# Designing a minibinder against a Csn2 family protein

The starting design was an 86-residue helical minibinder that lay with its first two helices against the C-terminal strands and nearby loops of its target, a CRISPR-associated protein of the Csn2 family from Bacillota. Structures and binding changes alike came from computation on predicted interfaces, and none was measured.

Target sequence: MKLANSKFFETLDFEKGSQTLVVENVELLRTIILQLKFQINNKIGDFILSDKDAILDISKNILLITDVFEISSLSKQLKNKLQQYVESNYDNDDLYQDLYQKLIDFGNDLINSSPYPLCFNQSITKIDMIKLLDIQLEHNYSSLLEEIVDYIDIFSQIIKTKLFVFISLRSYLTGEEFNNFIKIMDYKGIRILLIERYLSLDNSIVDNVQIIDKDLCVI

Starting design: MSLANAIIQLLKILLRIREKYLKKGDPRGRRYWARFKDQLNELLRRFARKQARKGRHVEIVEFSDDESGFEEYYEDILELLEELDD

Computed backbone of the complex, before any changes:
């Protein structure tokens, strides 16, 4: 899998692992982030994500994470897909049919006591019940790192996101925490792009660093 | 762990600067070389201090501005890190 934009950087290759792009020029760094965000949201731009020569839709395959402290806000984006995933993996039709019939019986009992001519929705599906229960992610994380790992894993497995792009993640993790994060991502086969202002000497991302200096030269 | 990996990353950056800039006579190469060489030598000093706290005496020869012999130096440092990295 490769990410290309010849205007800004040499092609990033994720075949052998996650990549770090260090951009020491402030204007270029801002431009890369804004144009990537714009293309994800509007499908217009010069970024090309490819996997074995097949061009991938960036809006479907890249998740840009600019603020790791707001990662729980992604739960809203996941909620419908997670509920659909839960529904499609649920196979106890007997329990569903029993609950459905009891719900219809309750609806009839409610309106039978009314002096008014009332009706109710008799087309209640499994997904309707899942939505009523408000099936969602549980938010009981003891650490920021655990929360990040779980959200990325869910996006990778349920949404099928191919590349996760973090802005300045090294600013919020210790060297040990970052090493553990990369090991977990490698084990899961999940590819990360780190976009950083400065090279961190505590960085243990194996050998996969491209540096663009303040004069726009690739080191 | 991260100190050894940071040293390896700097060594690989220095190798790229040599191949991409210094061998081609690009005058920017000397500025990049000096920058990352100084950072490498700082990390090597930290590594030596860390080994000394573990009772190991490691003689670190700091790398000069002369890029000749860098490949041999690179291999020597890799061997050292493999032997002493805990």

Binder Ala6, Leu10 and Gln39 packed on target Leu201, while binder Ile17, Tyr32 and Phe36 covered a nonpolar patch formed by target Ile211 and Ile219. Binder Arg16, Lys20 and Tyr21 hydrogen-bonded to the target's strand backbone. Around these, the binder made salt bridges from Lys12 to target Asp207, Lys20 to Glu10, Arg31 to Asp213 and Asp215, and Arg35 to Glu24.

Each variant carried mutations in the binder and was compared with the baseline, the best design up to that point.

Variant 1. With tyrosine 21 mutated to asparagine, the interface was predicted to become neither stronger nor weaker. Tyr21, on helix 1, had hydrogen-bonded to the backbone of target Val218. The shorter Asn21 made no lasting contact, and binder Lys20 also lost its bond to that backbone, which suggested that these bonds contributed little. The baseline was unchanged.

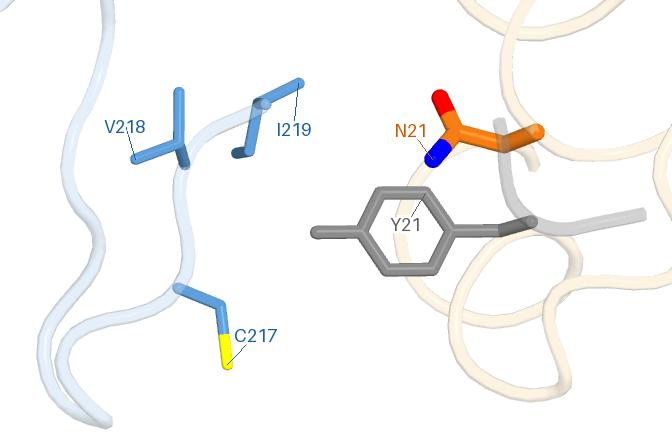
Tyrosine 21 to asparagine beside target Cys217, Val218 and Ile219, with the old side chain gray, the new one orange and target residues blue. The close-ups each come from a single predicted structure, whose polar contacts are dashed; only those that persist from model to model count as bonds in the text.

Variant 2. The asparagine 5 to lysine variant was expected to keep the baseline's affinity. Asn5, early in helix 1, had no consistent contact, and Lys5 only grazed target Ser204. The new positive charge found no acidic partner, which may explain the lack of effect. The mutation was not kept.

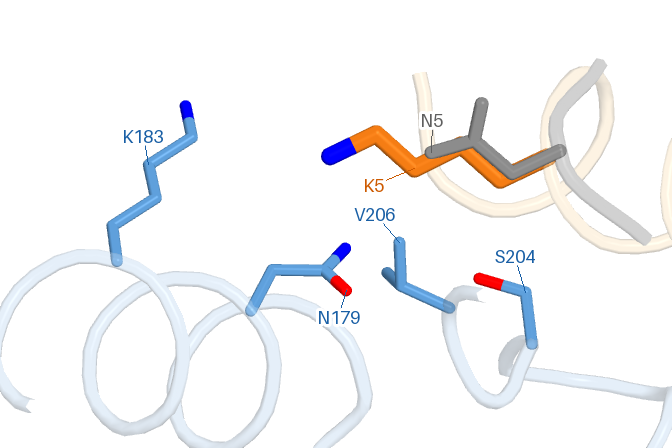
Asparagine 5 to lysine, with target Asn179, Lys183, Ser204 and Val206.

Variant 3. Mutating glutamine 9 to asparagine and arginine 28 to alanine left modelled binding about the same. On helix 1, Gln9 had brushed target Ile205, Asp207 and Val209, whereas Asn9 hydrogen-bonded to the backbone of Leu201 and Asn203 and packed on Leu201 and Val206. On helix 2, Ala28 gave up the arginine's packing on target Cys217. The binder shifted, bringing its Ile13 and Arg16 to target Val206 but taking its Phe36 off Ile211. Gains and losses may have cancelled, and the baseline stood.

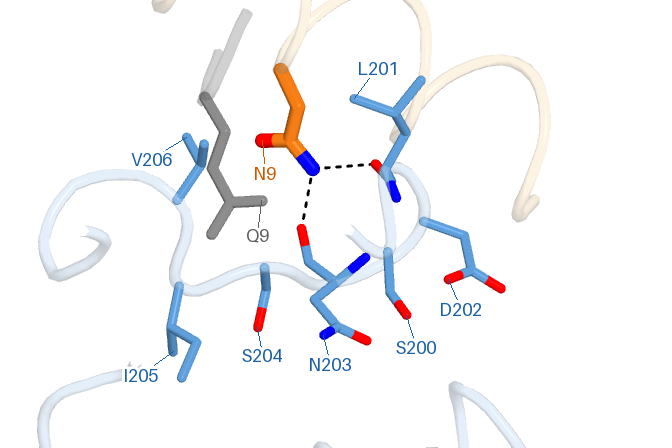
Glutamine 9 to asparagine, with the target segment from Ser200 to Val206.

Variant 4. Changing glutamine 9 to leucine and lysine 50 to glutamate was beneficial for predicted binding. Where Gln9 had made only glancing contacts, Leu9 packed on target Val209. Position 50, on helix 2, had no regular contact before or after. Burying a nonpolar side chain against valine was the likelier explanation, although the mutations were not tested separately. This variant became the baseline.

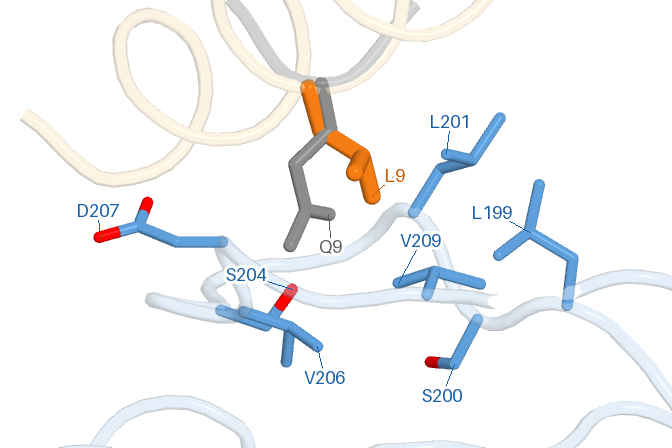
Glutamine 9 to leucine, with target Leu201, Val206, Asp207, Val209 and their neighbors.

Variant 5. When asparagine 5 to glutamate, lysine 12 to glutamate, arginine 16 to lysine and leucine 78 to glutamate were introduced, the computed verdict was severe impairment. In the baseline, binder Asn5 packed on target Ile205, Lys12 paired with Asp207, and Arg16 bonded to the backbone of Val209 and Ile219. Binder Leu78, on helix 3, had no persistent target contact. The variant could not be placed reliably on the target. Charge repulsion at position 12 was one possible cause, but no single mutation could be blamed, and all were discarded.

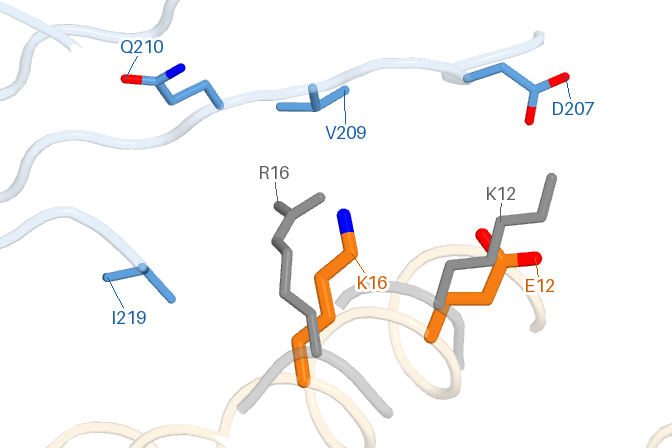
Arginine 16 to lysine and lysine 12 to glutamate, with target Asp207, Val209, Gln210 and Ile219.

Variant 6. Under arginine 31 to histidine, the modelled interface stayed about as strong. Arg31, on helix 2, had formed salt bridges with target Asp213 and Asp215, and the shorter, mostly neutral His31 held on to neither. Exposed salt bridges often add little because water competes for the charges, which may have applied here. Arg31 was retained.

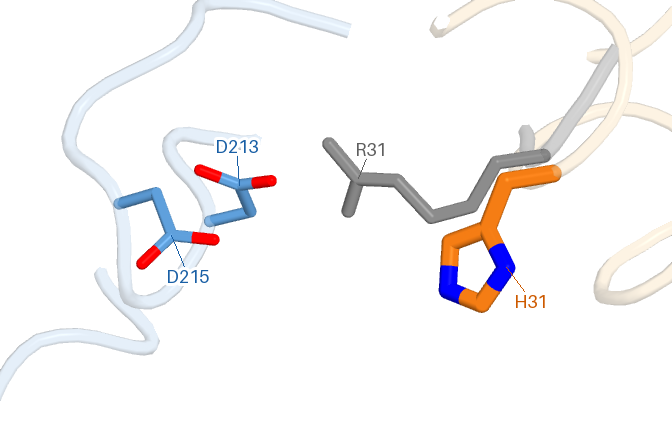
Arginine 31 to histidine, with target Asp213 and Asp215.

Variant 7. The variant with arginine 35 to methionine and phenylalanine 36 to glutamine was predicted to lose a great deal of affinity. On helix 2, Arg35 had paired with target Glu24, and Phe36 had packed on Ile211 and Ile219. No dependable binding arrangement emerged afterward. Removing the charge that faced an acid and putting a polar group against isoleucines could each have contributed. The baseline remained.

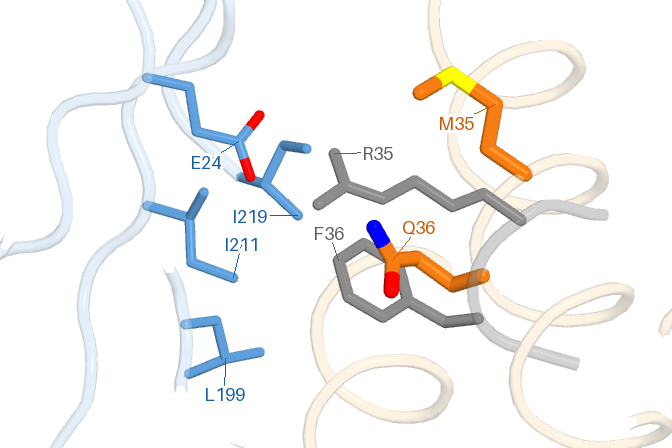
Phenylalanine 36 to glutamine and arginine 35 to methionine, with target Glu24, Leu199, Ile211 and Ile219.

Variant 8. In this binder, arginine 35 to histidine with leucine 43 to methionine reduced predicted binding. His35 lost the salt bridge to target Glu24, while Met43, further along helix 2, only skimmed target Leu201, as the leucine had. New packing of binder Ile13 on target Ile211 and binder Tyr32 on Cys217 did not make up the difference. The missing salt bridge seemed the likelier cause, and neither mutation was kept.

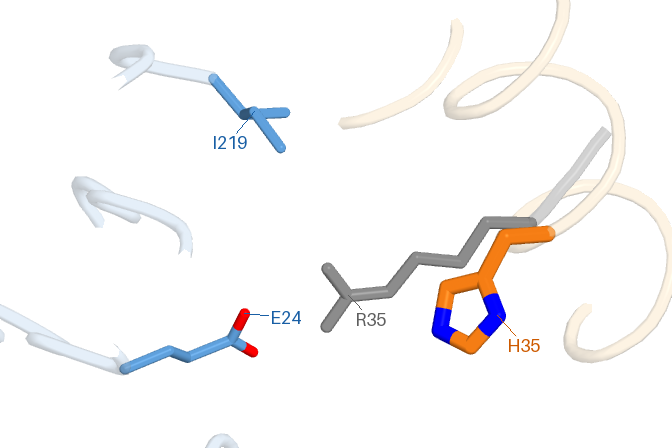
Arginine 35 to histidine, with target Glu24 and Ile219.

Variant 9. For computed binding, tyrosine 21 to phenylalanine was beneficial. Without the hydroxyl, the hydrogen bond to the backbone of target Val218 disappeared, and the ring packed on Cys217 and Ile219. Binder Tyr32 also gained packing on Cys217, while binder Lys12 lost its salt bridge to Asp207. Since asparagine had dropped the same hydrogen bond without benefit, the gain probably came from nonpolar packing. This became the baseline.

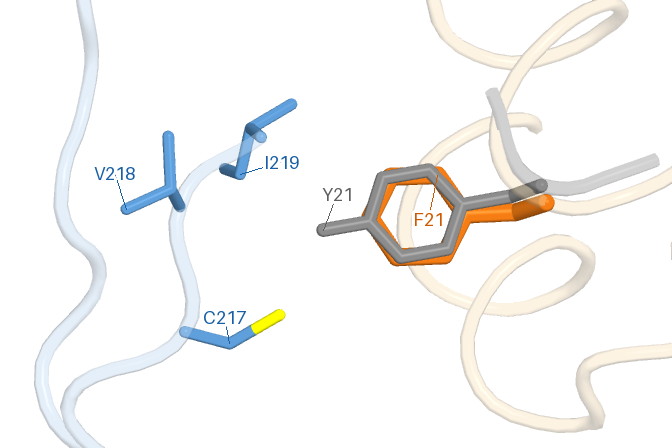
Tyrosine 21 to phenylalanine, with target Cys217, Val218 and Ile219.

Variant 10. With arginine 35 to tyrosine and leucine 43 to glycine, the predicted result was a large impairment. Tyr35 made no stable contact in place of the salt bridge to target Glu24, and Gly43 lost the leucine's light touch on Leu201. Glycine also tends to destabilize helices, so the loss could have reflected the interface, the fold or both. The variant was set aside.

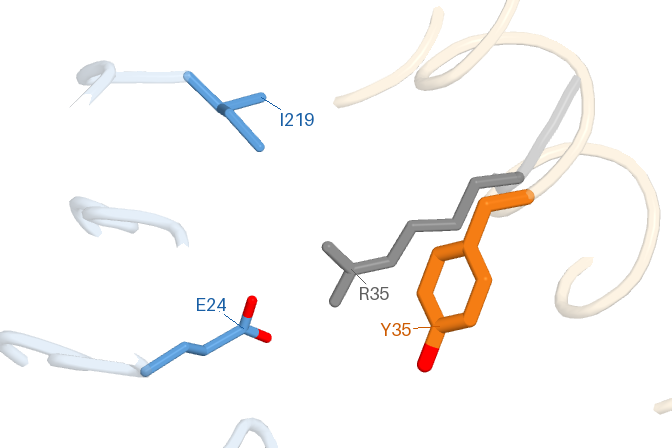
Arginine 35 to tyrosine, with target Glu24 and Ile219.

Variant 11. Under asparagine 5 to threonine and leucine 43 to lysine, the interface was expected to keep about the same strength. Thr5 packed on target Ser204, as Asn5 did in this baseline. Lys43 rested more fully on target Leu201 than the leucine had, presumably through the nonpolar stem of its side chain. Both positions appeared to have some latitude, and the baseline did not change.

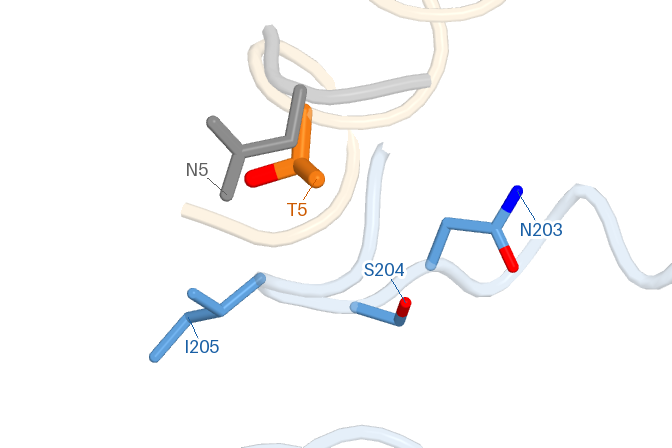
Asparagine 5 to threonine, with target Asn203, Ser204 and Ile205.

Variant 12. The tyrosine 32 to lysine and glutamate 42 to aspartate variant gained predicted affinity. Tyr32, on helix 2, had hydrogen-bonded to target Asp213 and packed on it, Cys217 and Ile219. Lys32 formed salt bridges with Asp213 and Asp215 while still packing on Cys217. Nearby, binder Ile13 gained packing on target Ile211, binder Arg16 traded its backbone bond to Ile219 for packing, and binder Phe21 and Phe36 left Ile219. Position 42 had no lasting contact in either form, so lysine's fit to the acidic pocket was the probable, though unisolated, cause. Both mutations entered the baseline.

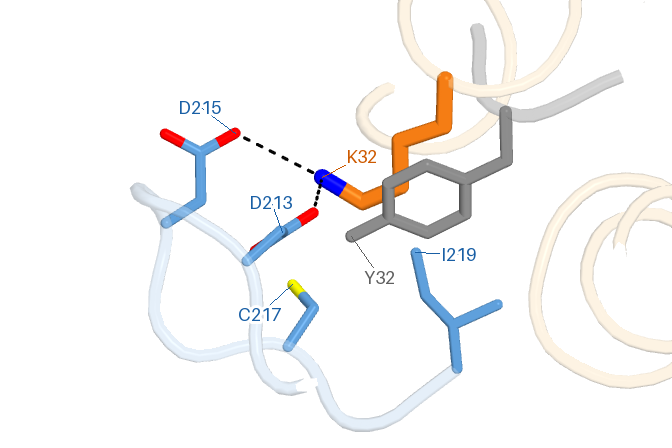
Tyrosine 32 to lysine, with target Asp213, Asp215, Cys217 and Ile219.

Variant 13. On its own, leucine 78 to glutamate sharply reduced modelled binding. Leu78 had no sustained target contact, yet the variant had no reliable placement on the target. The contacts did not explain this, but a charge here may have disturbed the packing of helix 3 within the binder. The same mutation could therefore have been enough to account for variant 5. Leu78 stayed.

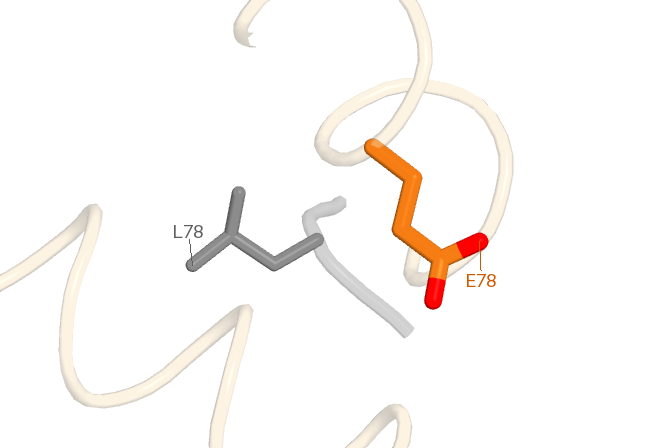
Leucine 78 to glutamate, laid onto the earlier design's pose, with no target residue close enough to be drawn.

Variant 14. For predicted binding, arginine 31 to methionine with arginine 35 to tyrosine was very harmful. Arg31 had paired with target Asp215 and Arg35 with Glu24, and neither uncharged replacement kept a consistent contact. Histidine had been tolerated at position 31, whereas every variant lacking Arg35 had fared worse. That pointed toward Arg35, although it was never mutated alone. The baseline was retained.

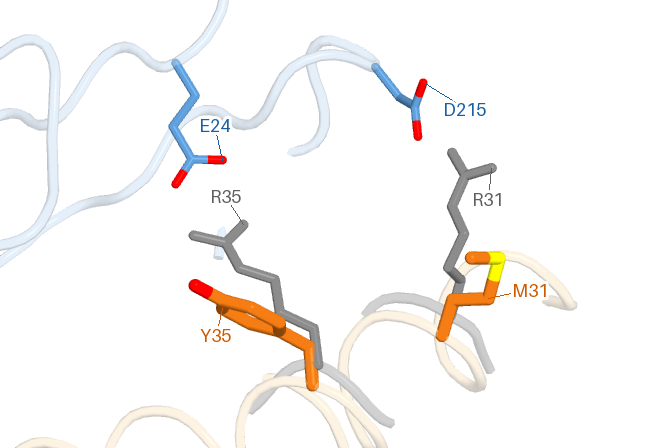
Arginine 35 to tyrosine and arginine 31 to methionine, with target Glu24 and Asp215.

Variant 15. When methionine 1 to glycine, serine 2 to alanine, phenylalanine 63 to methionine and leucine 80 to valine were introduced, the computed verdict was improvement. Ala2, at the start of helix 1, lightly touched target Asn203, which Ser2 had not. Positions 1 and 63, in loops, and 80, on helix 3, had no regular target contact before or after. The contacts offered little explanation, and all four mutations were carried forward together.

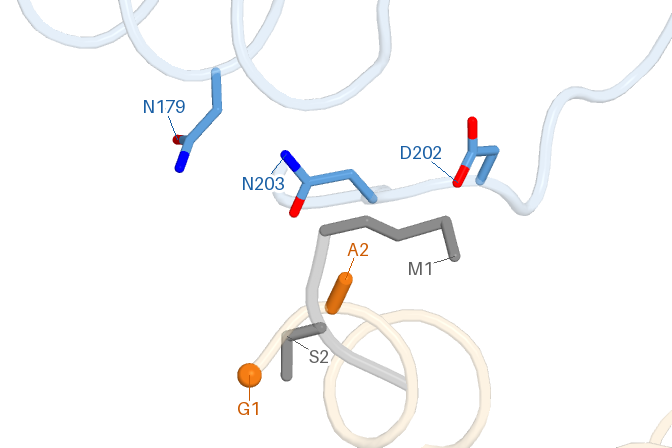
Serine 2 to alanine and methionine 1 to glycine, with target Asn179, Asp202 and Asn203.

Variant 16. Under alanine 6 to phenylalanine and lysine 32 to tyrosine, the predicted interface became much weaker. Phe6, on helix 1, kept the alanine's contact with target Leu201 and added Ser204. Tyr32 still packed on target Cys217 and Ile219, but replaced the salt bridges to Asp213 and Asp215 with packing and a hydrogen bond at Asp213. Binder Lys20 regained its backbone bond to target Val218, and binder Phe21 its packing on Ile219. The lost charge, crowding by the ring at position 6, or both may have outweighed these additions. Neither mutation was kept.

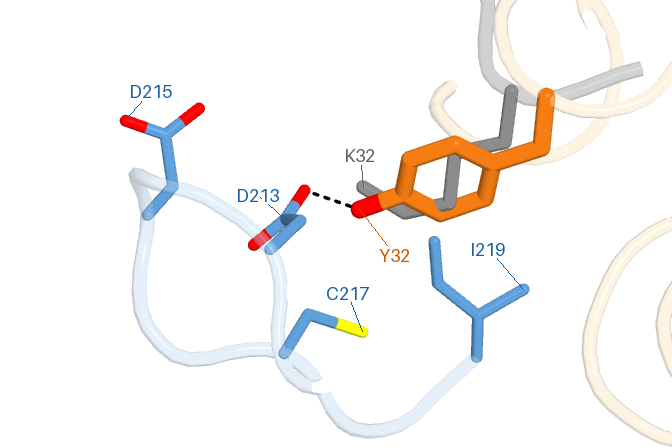
Lysine 32 to tyrosine, with target Asp213, Asp215, Cys217 and Ile219.

The best design overall was variant 15, which combined its own mutations with those of variants 4, 9 and 12. It had a confidently modelled interface and was predicted to bind far better than the starting design.

Final design: GALANAIILLLKILLRIREKFLKKGDPRGRRKWARFKDQLNDLLRRFAREQARKGRHVEIVEMSDDESGFEEYYEDILEVLEELDD

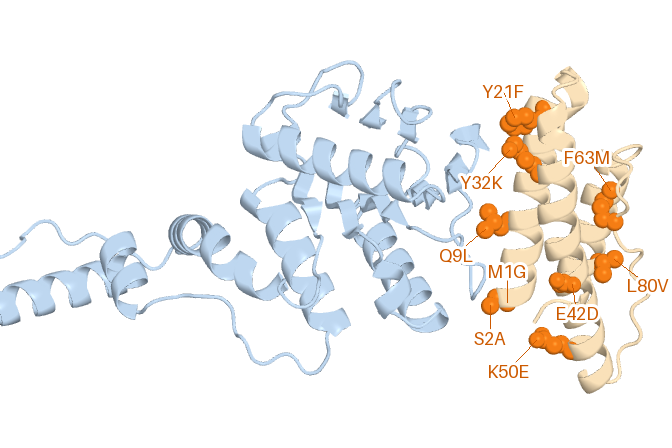
The whole final complex, with the target pale blue, the binder pale orange and side chains that differ from the start as orange spheres.

The predictions favored a binder that covered this target's nonpolar residues and met the surrounding acids with positive charge. Binder Ala6 and Leu10 sat on target Leu201, Leu9 on Val209, Ile13 and Phe36 on Ile211, Ile17 on Ile219, and Phe21 and Arg28 on Cys217. Positions 9 and 21 appeared to prefer nonpolar side chains, with Phe21 supported by a single mutation.

Among charged positions, the predictions favored a long, basic side chain at binder position 32 to reach target Asp213 and Asp215, and arginine at 35 for Glu24, though both inferences rested on combined mutations. Binder Lys12 and Lys20 paired with target Asp207 and Glu10, and Arg16 bonded to the backbone of Val209, but their individual value was not established. Binder positions 5, 31 and 43 accepted some substitutions.

The predictions argued against glutamate at binder position 78, despite its distance from the target, and against replacing Arg35 with an uncharged residue. Glutamine at 36, glycine at 43 and phenylalanine at 6 also called for caution, since each appeared only alongside another mutation in a variant with much weaker predicted binding.